# Designing a minibinder against a Clostridium four-helix bundle protein

The target is a four-helix bundle protein from Clostridium: MKTVNIREKLDVKKIEERLDKLKNFRELTAYKIALEEFYAKLYVILSELPFYEQYGIFDQCSRSAESILANLSEGTQSLYPKTAINFYSIALATANETQCWLDIMLVKKYFSSEDEYYQLNDLLEQVKKLIIYYIKDLIREIEL

The starting design is an 81-residue minibinder: GEYLSAAEIREIAIDGLEEAGGSDAQVEAVRTGDYSGLSPEEEEAAVFLLAAVYHAANEPSDESERVVENAFRSVRELRDR

The two are predicted to dock like this:
């Protein structure tokens, strides 16, 4: 049976060195775009949906979008590159799911124009491109 | 425990790319780590699949399996364009 040996002493110097390499997730460009531009705009649109979407699109799309933010935060604050990759890979899958909800909203005519859809979709594409950059950097670090 | 090397993970991702219908350029990019010859969409799909395989190797679970399936589908959908 494998158990964590909690009696091991923390190597404070190693922890501090790893923490020095971590970035504040609020400073991450992908997080700022996802929160301040994408989520802010999306939530206004979701809040205007018909009441019968409360437990449908509103609930599911907002949760999906919020999960992108949570996984970016978790990935940015991970001490180990492999753990960060796990969170970033989930963020990508969740971004794809969120784009599916945007497509559904477009079909149901919940956007005031197609421009609204394209603005949101373009923001998610920017977020995904940044996540791809972070993943490539992490993989290079793992392979050293 | 059993541990997959970076080379083994890369080969699994390459196999997945080929099965999903990924381009020869995507396969070569994953093999070399040089994505500069790919379109942004090709790069995204290839890197995402590689990251998903890393995730599944690190933490096998229903969640990592779903992420791999999502990444695989992304490659296949790009092929169909």
């Amino acid at each position: 049976m494998k158990t964590v040996n909690i009696r091991e002493k923390l190597d404070v110097k190693k922890i501090e060195e790893r923490l020095d390499k971590l970035k504040n997730f609020r400073e991450l460009t992908a997080y700022k775009i996802a929160l301040e531009e994408f989520y802010a705009k999306l939530y206004v649109i979701l809040s205007e949906l018909p009441f019968y979407e409360q437990y449908g699109i509103f609930d599911q799309c907002s949760r999906s979008a919020e999960s992108i933010l949570a996984n970016l935060s978790e990935g940015t604050q991970s001490l180990y590159p492999k753990t960060a990759i796990n969170f970033y890979s989930i963020a990508l899958a969740t971004a794809n799911e969120t784009q599916c909800w945007l497509d559904i909203m477009l079909v149901k005519k919940y956007f005031s124009s197609e421009d609204e859809y394209y603005q949101l979709n373009d923001l998610l594409e920017q977020v995904k491109k940044l996540i791809i950059y972070y993943i490539k950097d992490l993989i290079r670090e793992i392979e050293l | 425990g059993e541990y997959l090397s970076a080379a083994e993970i890369r080969e699994i991702a390459i196999d997945g790319l080929e099965e999903a219908g990924g381009s020869d350029a995507q396969v070569e990019a994953v093999r070399t780590g040089d994505y500069s010859g790919l379109s942004p969409e090709e790069e995204e799909a290839a890197v995402f699949l590689l990251a998903a395989v890393y995730h599944a190797a690190n933490e096998p679970s229903d969640e990592s399996e779903r992420v791999v399936e999502n990444a695989f589908r992304s490659v296949r959908e790009l092929r169909d364009r």

The site is helical and spans two stretches of the target, K82 to N96 and E125 to E143. The first mixes hydrophobic residues with polar ones such as N86 and S89. The second sets I132, I135, I139 and I142 among lysines and glutamates. The binder meets this surface mainly with its third and fourth helices.

All structures and binding changes described here are computed predictions, not laboratory measurements. Every substitution is in the binder.

## 1. Y35→R/F48→E

With Y35→R/F48→E, predicted binding deteriorates sharply versus the starting design. Binder F48, in helix 3, rests against target S89, L92 and A93, while the loop residue Y35 lies against target K136. The variant cannot be placed reliably, so its contacts are unknown. Burying glutamate against an uncharged patch is probably costly, and arginine beside a lysine could add repulsion. The starting design stays.

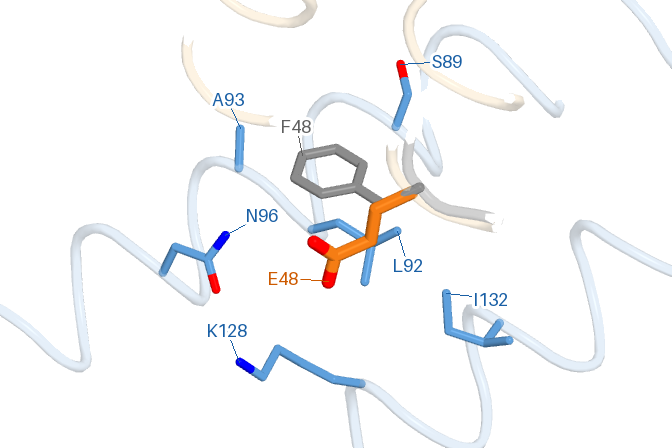
F48→E laid onto the earlier pose, with the old side chain gray, the new one orange, and target residues including S89, L92 and A93 blue. Only one of the repeated predictions is pictured each time, with dashes for its possible hydrogen bonds; only those that persist from model to model count as bonds in the text.

## 2. H55→D/E63→Q

Summary for H55→D/E63→Q: a large predicted setback. Binder H55, in helix 3, touches target N86 and I90 and hydrogen-bonds to target S89; binder E63, in helix 4, also meets that isoleucine. The variant docks differently, with D55 forming a salt bridge to target K23, outside the original site, and Q63 finding no lasting partner. A short, charged aspartate likely suits the histidine's neutral surroundings poorly. Neither substitution is kept.

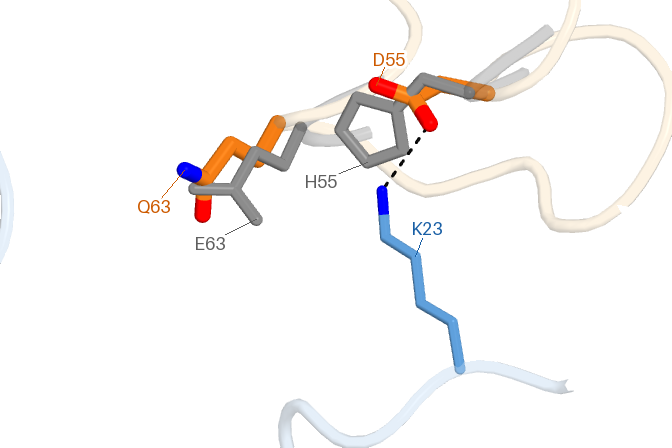
H55→D/E63→Q with target K23, the old binder laid onto the new pose.

## 3. Y54→A/E59→W

Were the binder to take on Y54→A/E59→W, the predicted result would be a large loss of binding. Binder Y54, in helix 3, covers target I85, I139 and I142 and hydrogen-bonds to target E143. In the following loop, E59 hydrogen-bonds to target N86. No dependable arrangement emerges for the variant. Alanine cannot cover the same hydrophobic surface, and tryptophan replaces a hydrogen-bond acceptor with bulk, so either could be responsible. Both are dropped.

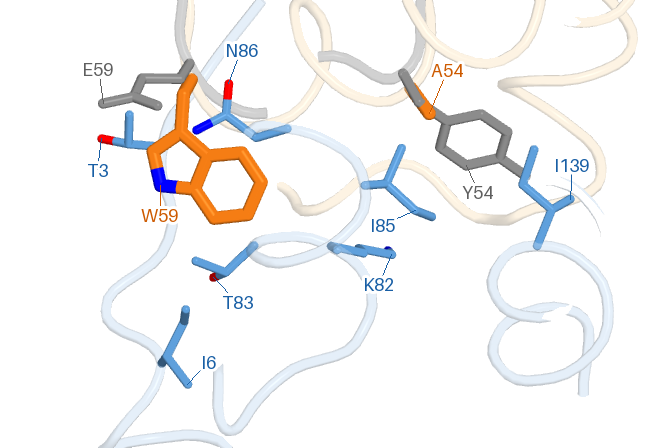
Y54→A/E59→W with target residues including K82, I85, N86 and I139.

## 4. H55→F/S74→Q

With H55→F/S74→Q, predicted binding improves over the starting design. Binder F55 gives up the histidine's hydrogen bond to target S89 but sits against target N86, S89 and I90, and the serine now bonds to the backbone of binder A51. In helix 4, Q74 preserves the hydrogen bond that S74 makes to target N96.

A nonpolar ring may fit better beside the isoleucine, or the longer glutamine may reach its partner more comfortably; their effects cannot be separated. Both are carried forward in the best design so far.

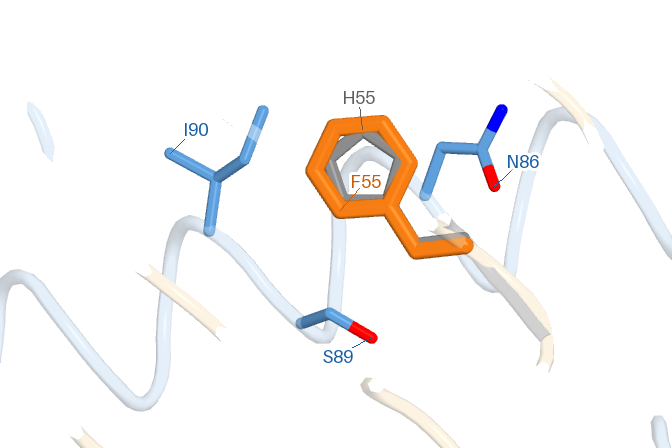
H55→F with target N86, S89 and I90.

## 5. A52→D/F55→Y

Summary for A52→D/F55→Y: a severe setback in predicted binding. Binder A52, in helix 3, only grazes target S89, beside the patch that binder F55 covers. The variant has no trustworthy placement. Adding a charge and a hydroxyl here plausibly crowds a close fit or buries polar groups without partners. The binder keeps A52 and F55.

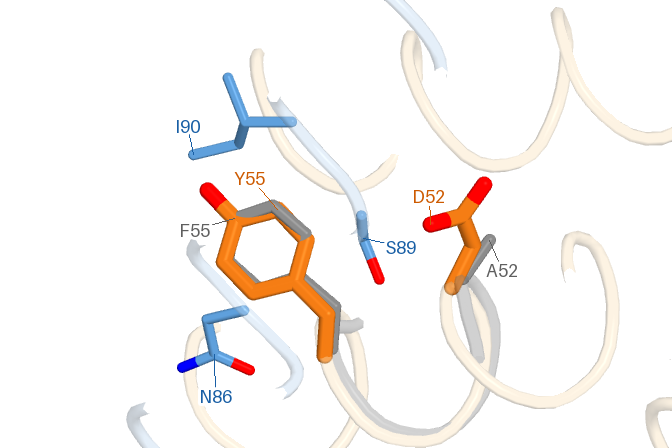
A52→D/F55→Y laid onto the earlier pose, with target N86, S89 and I90.

## 6. Y35→F/V47→S

Were the binder to adopt Y35→F/V47→S, a large loss of binding would be expected. Binder F35 still lies against target K136, as the tyrosine does. In helix 3, however, V47 spans target I132, I135 and K136, whereas S47 reaches only the first of these, and the binder shifts. The contacts point toward the small, polar serine leaving a hydrophobic patch poorly covered, although F35 is not cleared. The pair is discarded.

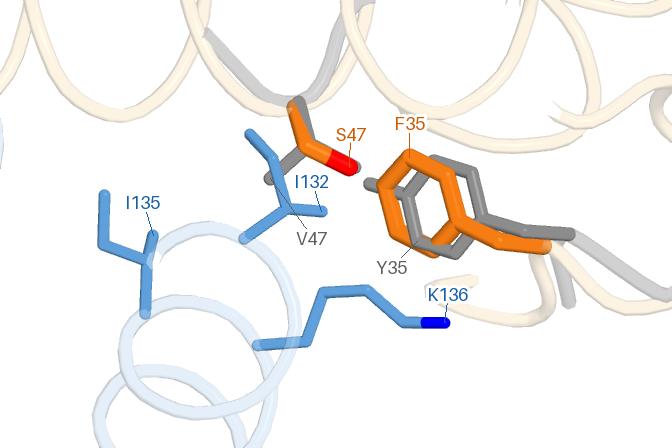
Y35→F/V47→S with target I132, I135 and K136.

## 7. Y35→F/N58→P

With Y35→F/N58→P, modelled binding deteriorates greatly versus the best design so far. Binder F35 again holds its contact with target K136. Binder N58, at the end of helix 3, touches target K82 and hydrogen-bonds to target N86, but proline maintains neither interaction. The hydrogen bonds from binder A51 to target S89 and binder E59 to target N86 also vanish. Proline lacks a backbone NH and may distort the helix end, which would explain the wider disruption. Neither change is retained.

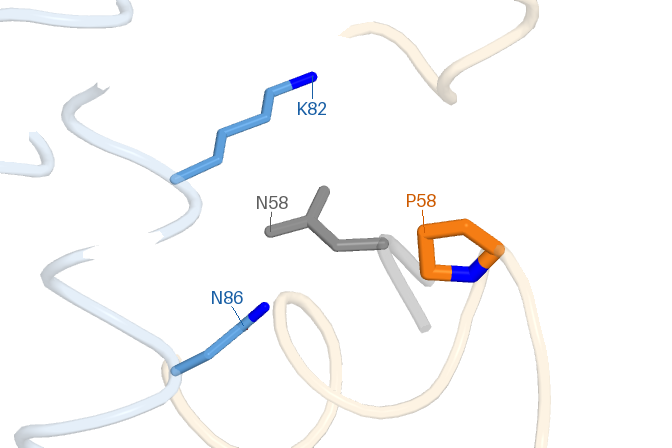
N58→P with target K82 and N86.

## 8. R10→L/E63→S

Summary for R10→L/E63→S: a predicted setback. Binder R10, in helix 1, forms a salt bridge with target E143 that leucine cannot make. That glutamate also loses its contact with binder A6 and its hydrogen bond to binder Y54, suggesting that the arginine helps organize this corner. Meanwhile, the short S63 only brushes target I90, which binder E63 rests against. Both changes may contribute, and both are left behind.

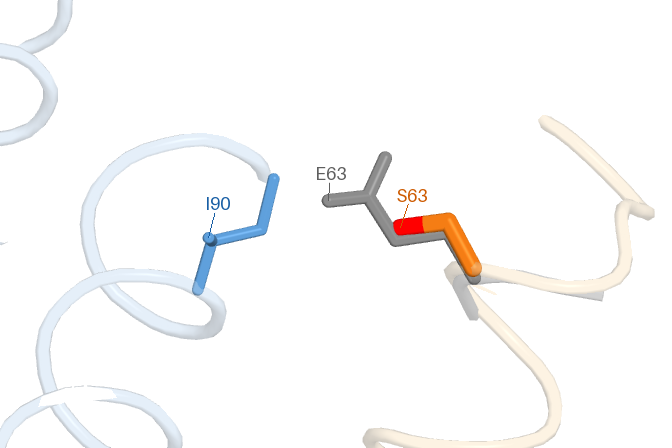
E63→S with target I90.

## 9. F55→M/N58→F

Were the binder to take on F55→M/N58→F, the computed result would be a steep loss of binding. Binder M55 still meets target N86 and I90 but not S89. Binder F58 stays against target K82 but cannot hydrogen-bond to target N86. In addition, binder A51 loses its backbone bond to target S89, and binder Y54 parts from target I142. Hydrophobicity alone seems insufficient at this end of helix 3, where shape and polar pairing probably matter too. F55 and N58 remain.

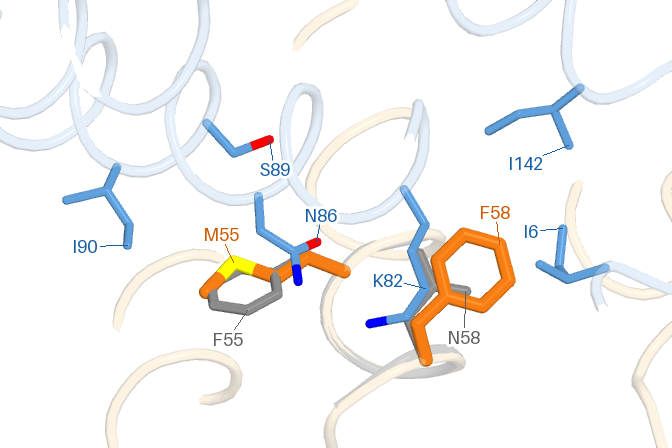
F55→M/N58→F with target residues including K82, N86, S89 and I90, the old binder laid onto the new pose.

## 10. Y3→D/P40→S

With Y3→D/P40→S, predicted binding improves over the best design so far. The binder's loop residue Y3 hydrogen-bonds to target K82 in the starting design, but by now it has no persistent contact, and neither does D3. In helix 3, P40 and S40 alike merely skim target K129. The contacts do not explain the gain. Both substitutions are carried forward, joining F55 and Q74.

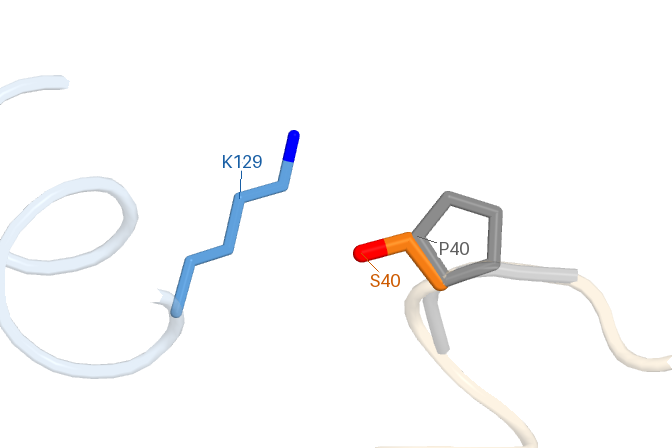
P40→S with target K129.

## 11. F48→K/N58→R

Summary for F48→K/N58→R: a major predicted setback. The variant finds no convincing position on the target. Lysine would put a charge where binder F48 covers target S89, L92 and A93, and arginine would bring like charge toward target K82, which binder N58 touches. Designs with either charge at position 48 have now fared badly, consistent with a need for a nonpolar side chain, though each carries another substitution. This pair is dropped.

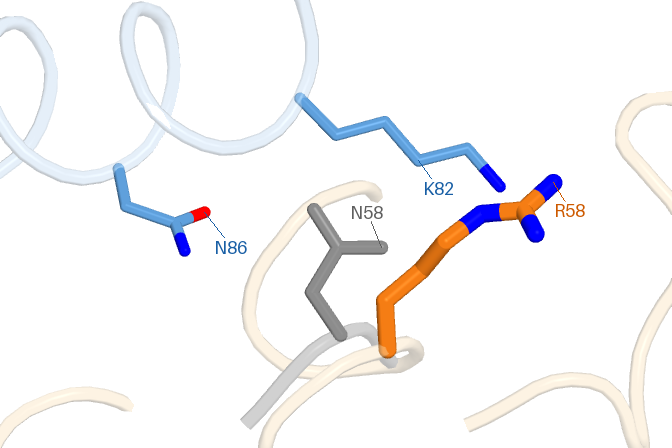
N58→R laid onto the earlier pose, with target K82 and N86.

## 12. A6→P/Q26→M

Were the binder to adopt A6→P/Q26→M, essentially no change in binding would be expected. Binder P6 touches target E143 as alanine does, perhaps because proline is easily accommodated near the start of helix 1. Position 26, in helix 2, has no regular target partner with either side chain. Binder E43 stops packing against target K136, without an evident net cost. The best design so far is unchanged.

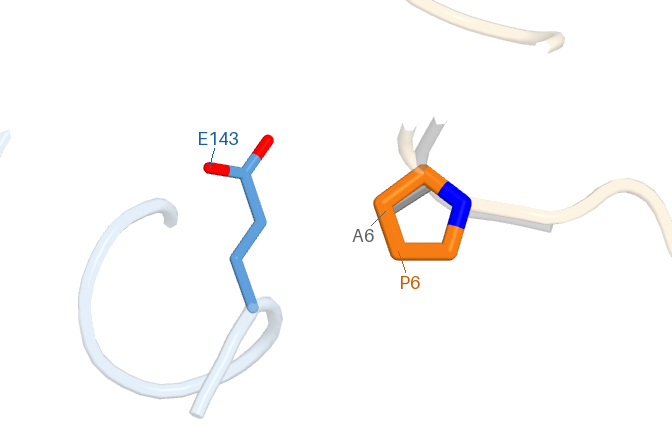
A6→P with target E143.

## 13. A6→P/E63→Q

With A6→P/E63→Q, predicted binding holds steady versus the best design so far. Binder P6 again meets target E143, and binder Q63 lies against target I90 as glutamate does. Position 63 therefore seems to need reach more than charge, which also makes D55 the likelier culprit in design 2. Neither substitution is adopted.

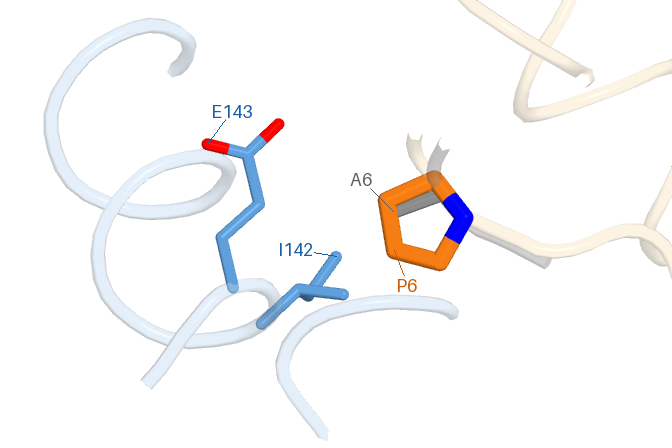
A6→P with target I142 and E143.

## 14. E44→K/E63→A

Summary for E44→K/E63→A: a setback in modelled binding. Binder E44, in helix 3, forms a salt bridge with target K128 but sits near the like-charged target E125. K44 switches partners, bonding to that glutamate's side chain and backbone, touching target K129 and staying against target I132. Binder A63 no longer holds target I90, and binder Q74 touches target N96 without its hydrogen bond.

An attractive new salt bridge thus does not guarantee a net gain. The cost could lie in the charge reversal, the shortened residue 63, or both. Neither is kept.

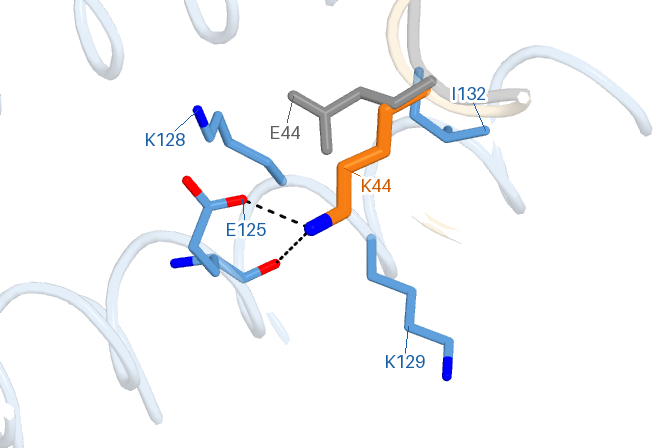
E44→K with target E125, K128, K129 and I132.

## 15. R10→Q/E43→W

Were the binder to take on R10→Q/E43→W, the predicted result would be a heavy loss of binding. Binder Q10 forfeits the salt bridge to target E143. In helix 3, W43 trades the salt bridge to target K136 for contact with target I132 and Y133. Binder E44 also leaves its salt-bridge partner, target K128, to lie against target K129, and binder V47 loses target I135. The new aromatic contact apparently cannot repay these losses. R10 and E43 stay.

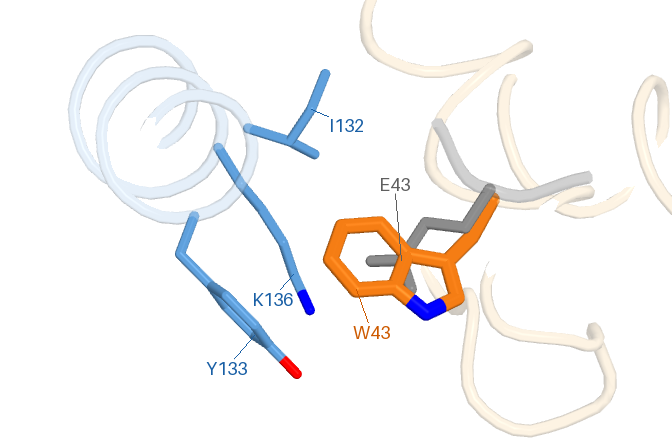
E43→W with target I132, Y133 and K136.

## 16. A51→R/N58→Q

With A51→R/N58→Q, computed binding deteriorates sharply versus the best design so far. Binder A51, in the middle of helix 3, nestles against target I135, close enough for its backbone to bond to target S89. The variant cannot be docked with confidence, but arginine is probably too large for this space. Lengthening binder N58 beside target K82 may also matter. Both substitutions are discarded.

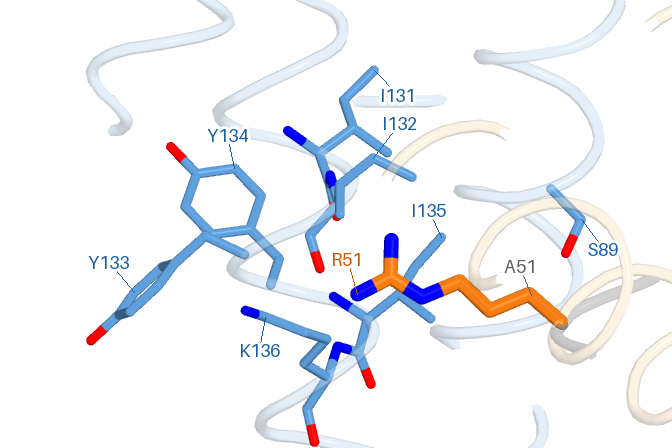
A51→R laid onto the earlier pose, with target residues including S89, I132 and I135.

## The resulting design and what the target wants

The overall best is design 10, which carries Y3→D/P40→S/H55→F/S74→Q and is predicted to bind better than the start: GEDLSAAEIREIAIDGLEEAGGSDAQVEAVRTGDYSGLSSEEEEAAVFLLAAVYFAANEPSDESERVVENAFRQVRELRDR

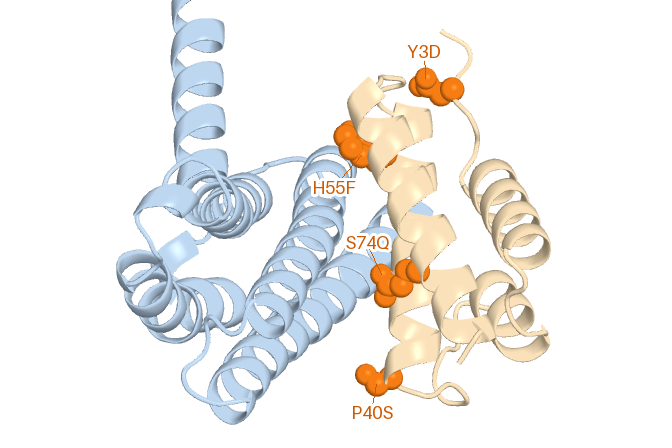
The whole final complex, with the target pale blue, the binder pale orange, and side chains that differ from the start as orange spheres.

Because substitutions come in pairs, preferences at single positions are inferences. The predictions favor a largely nonpolar face on binder helix 3: V47 and L50 against the target's isoleucines, F48 over target L92 and A93, a small residue at 51, and aromatic rings at 54 and 55. Tyrosine at 54 also hydrogen-bonds to target E143, while phenylalanine at 55, introduced together with Q74, covers target N86 and I90.

Around this core, the predictions favor complementary charges, pairing binder R10 with target E143, binder E43 with target K136, and binder E44 with target K128. They also favor keeping binder N58 beside target K82 and binder E59 bonded to target N86. On helix 4, V67 adds nonpolar contact, N70 and Q74 hydrogen-bond to target N96, and either glutamate or glutamine at 63 reaches target I90. Binder D3 and S40 are favored as a pair, for reasons the contacts do not reveal.

The predictions disfavor designs that put charge into the binder's central face at 48, 51, 52 or 55, shrink 47, 54 or 63, replace N58, or give up the flanking salt bridges.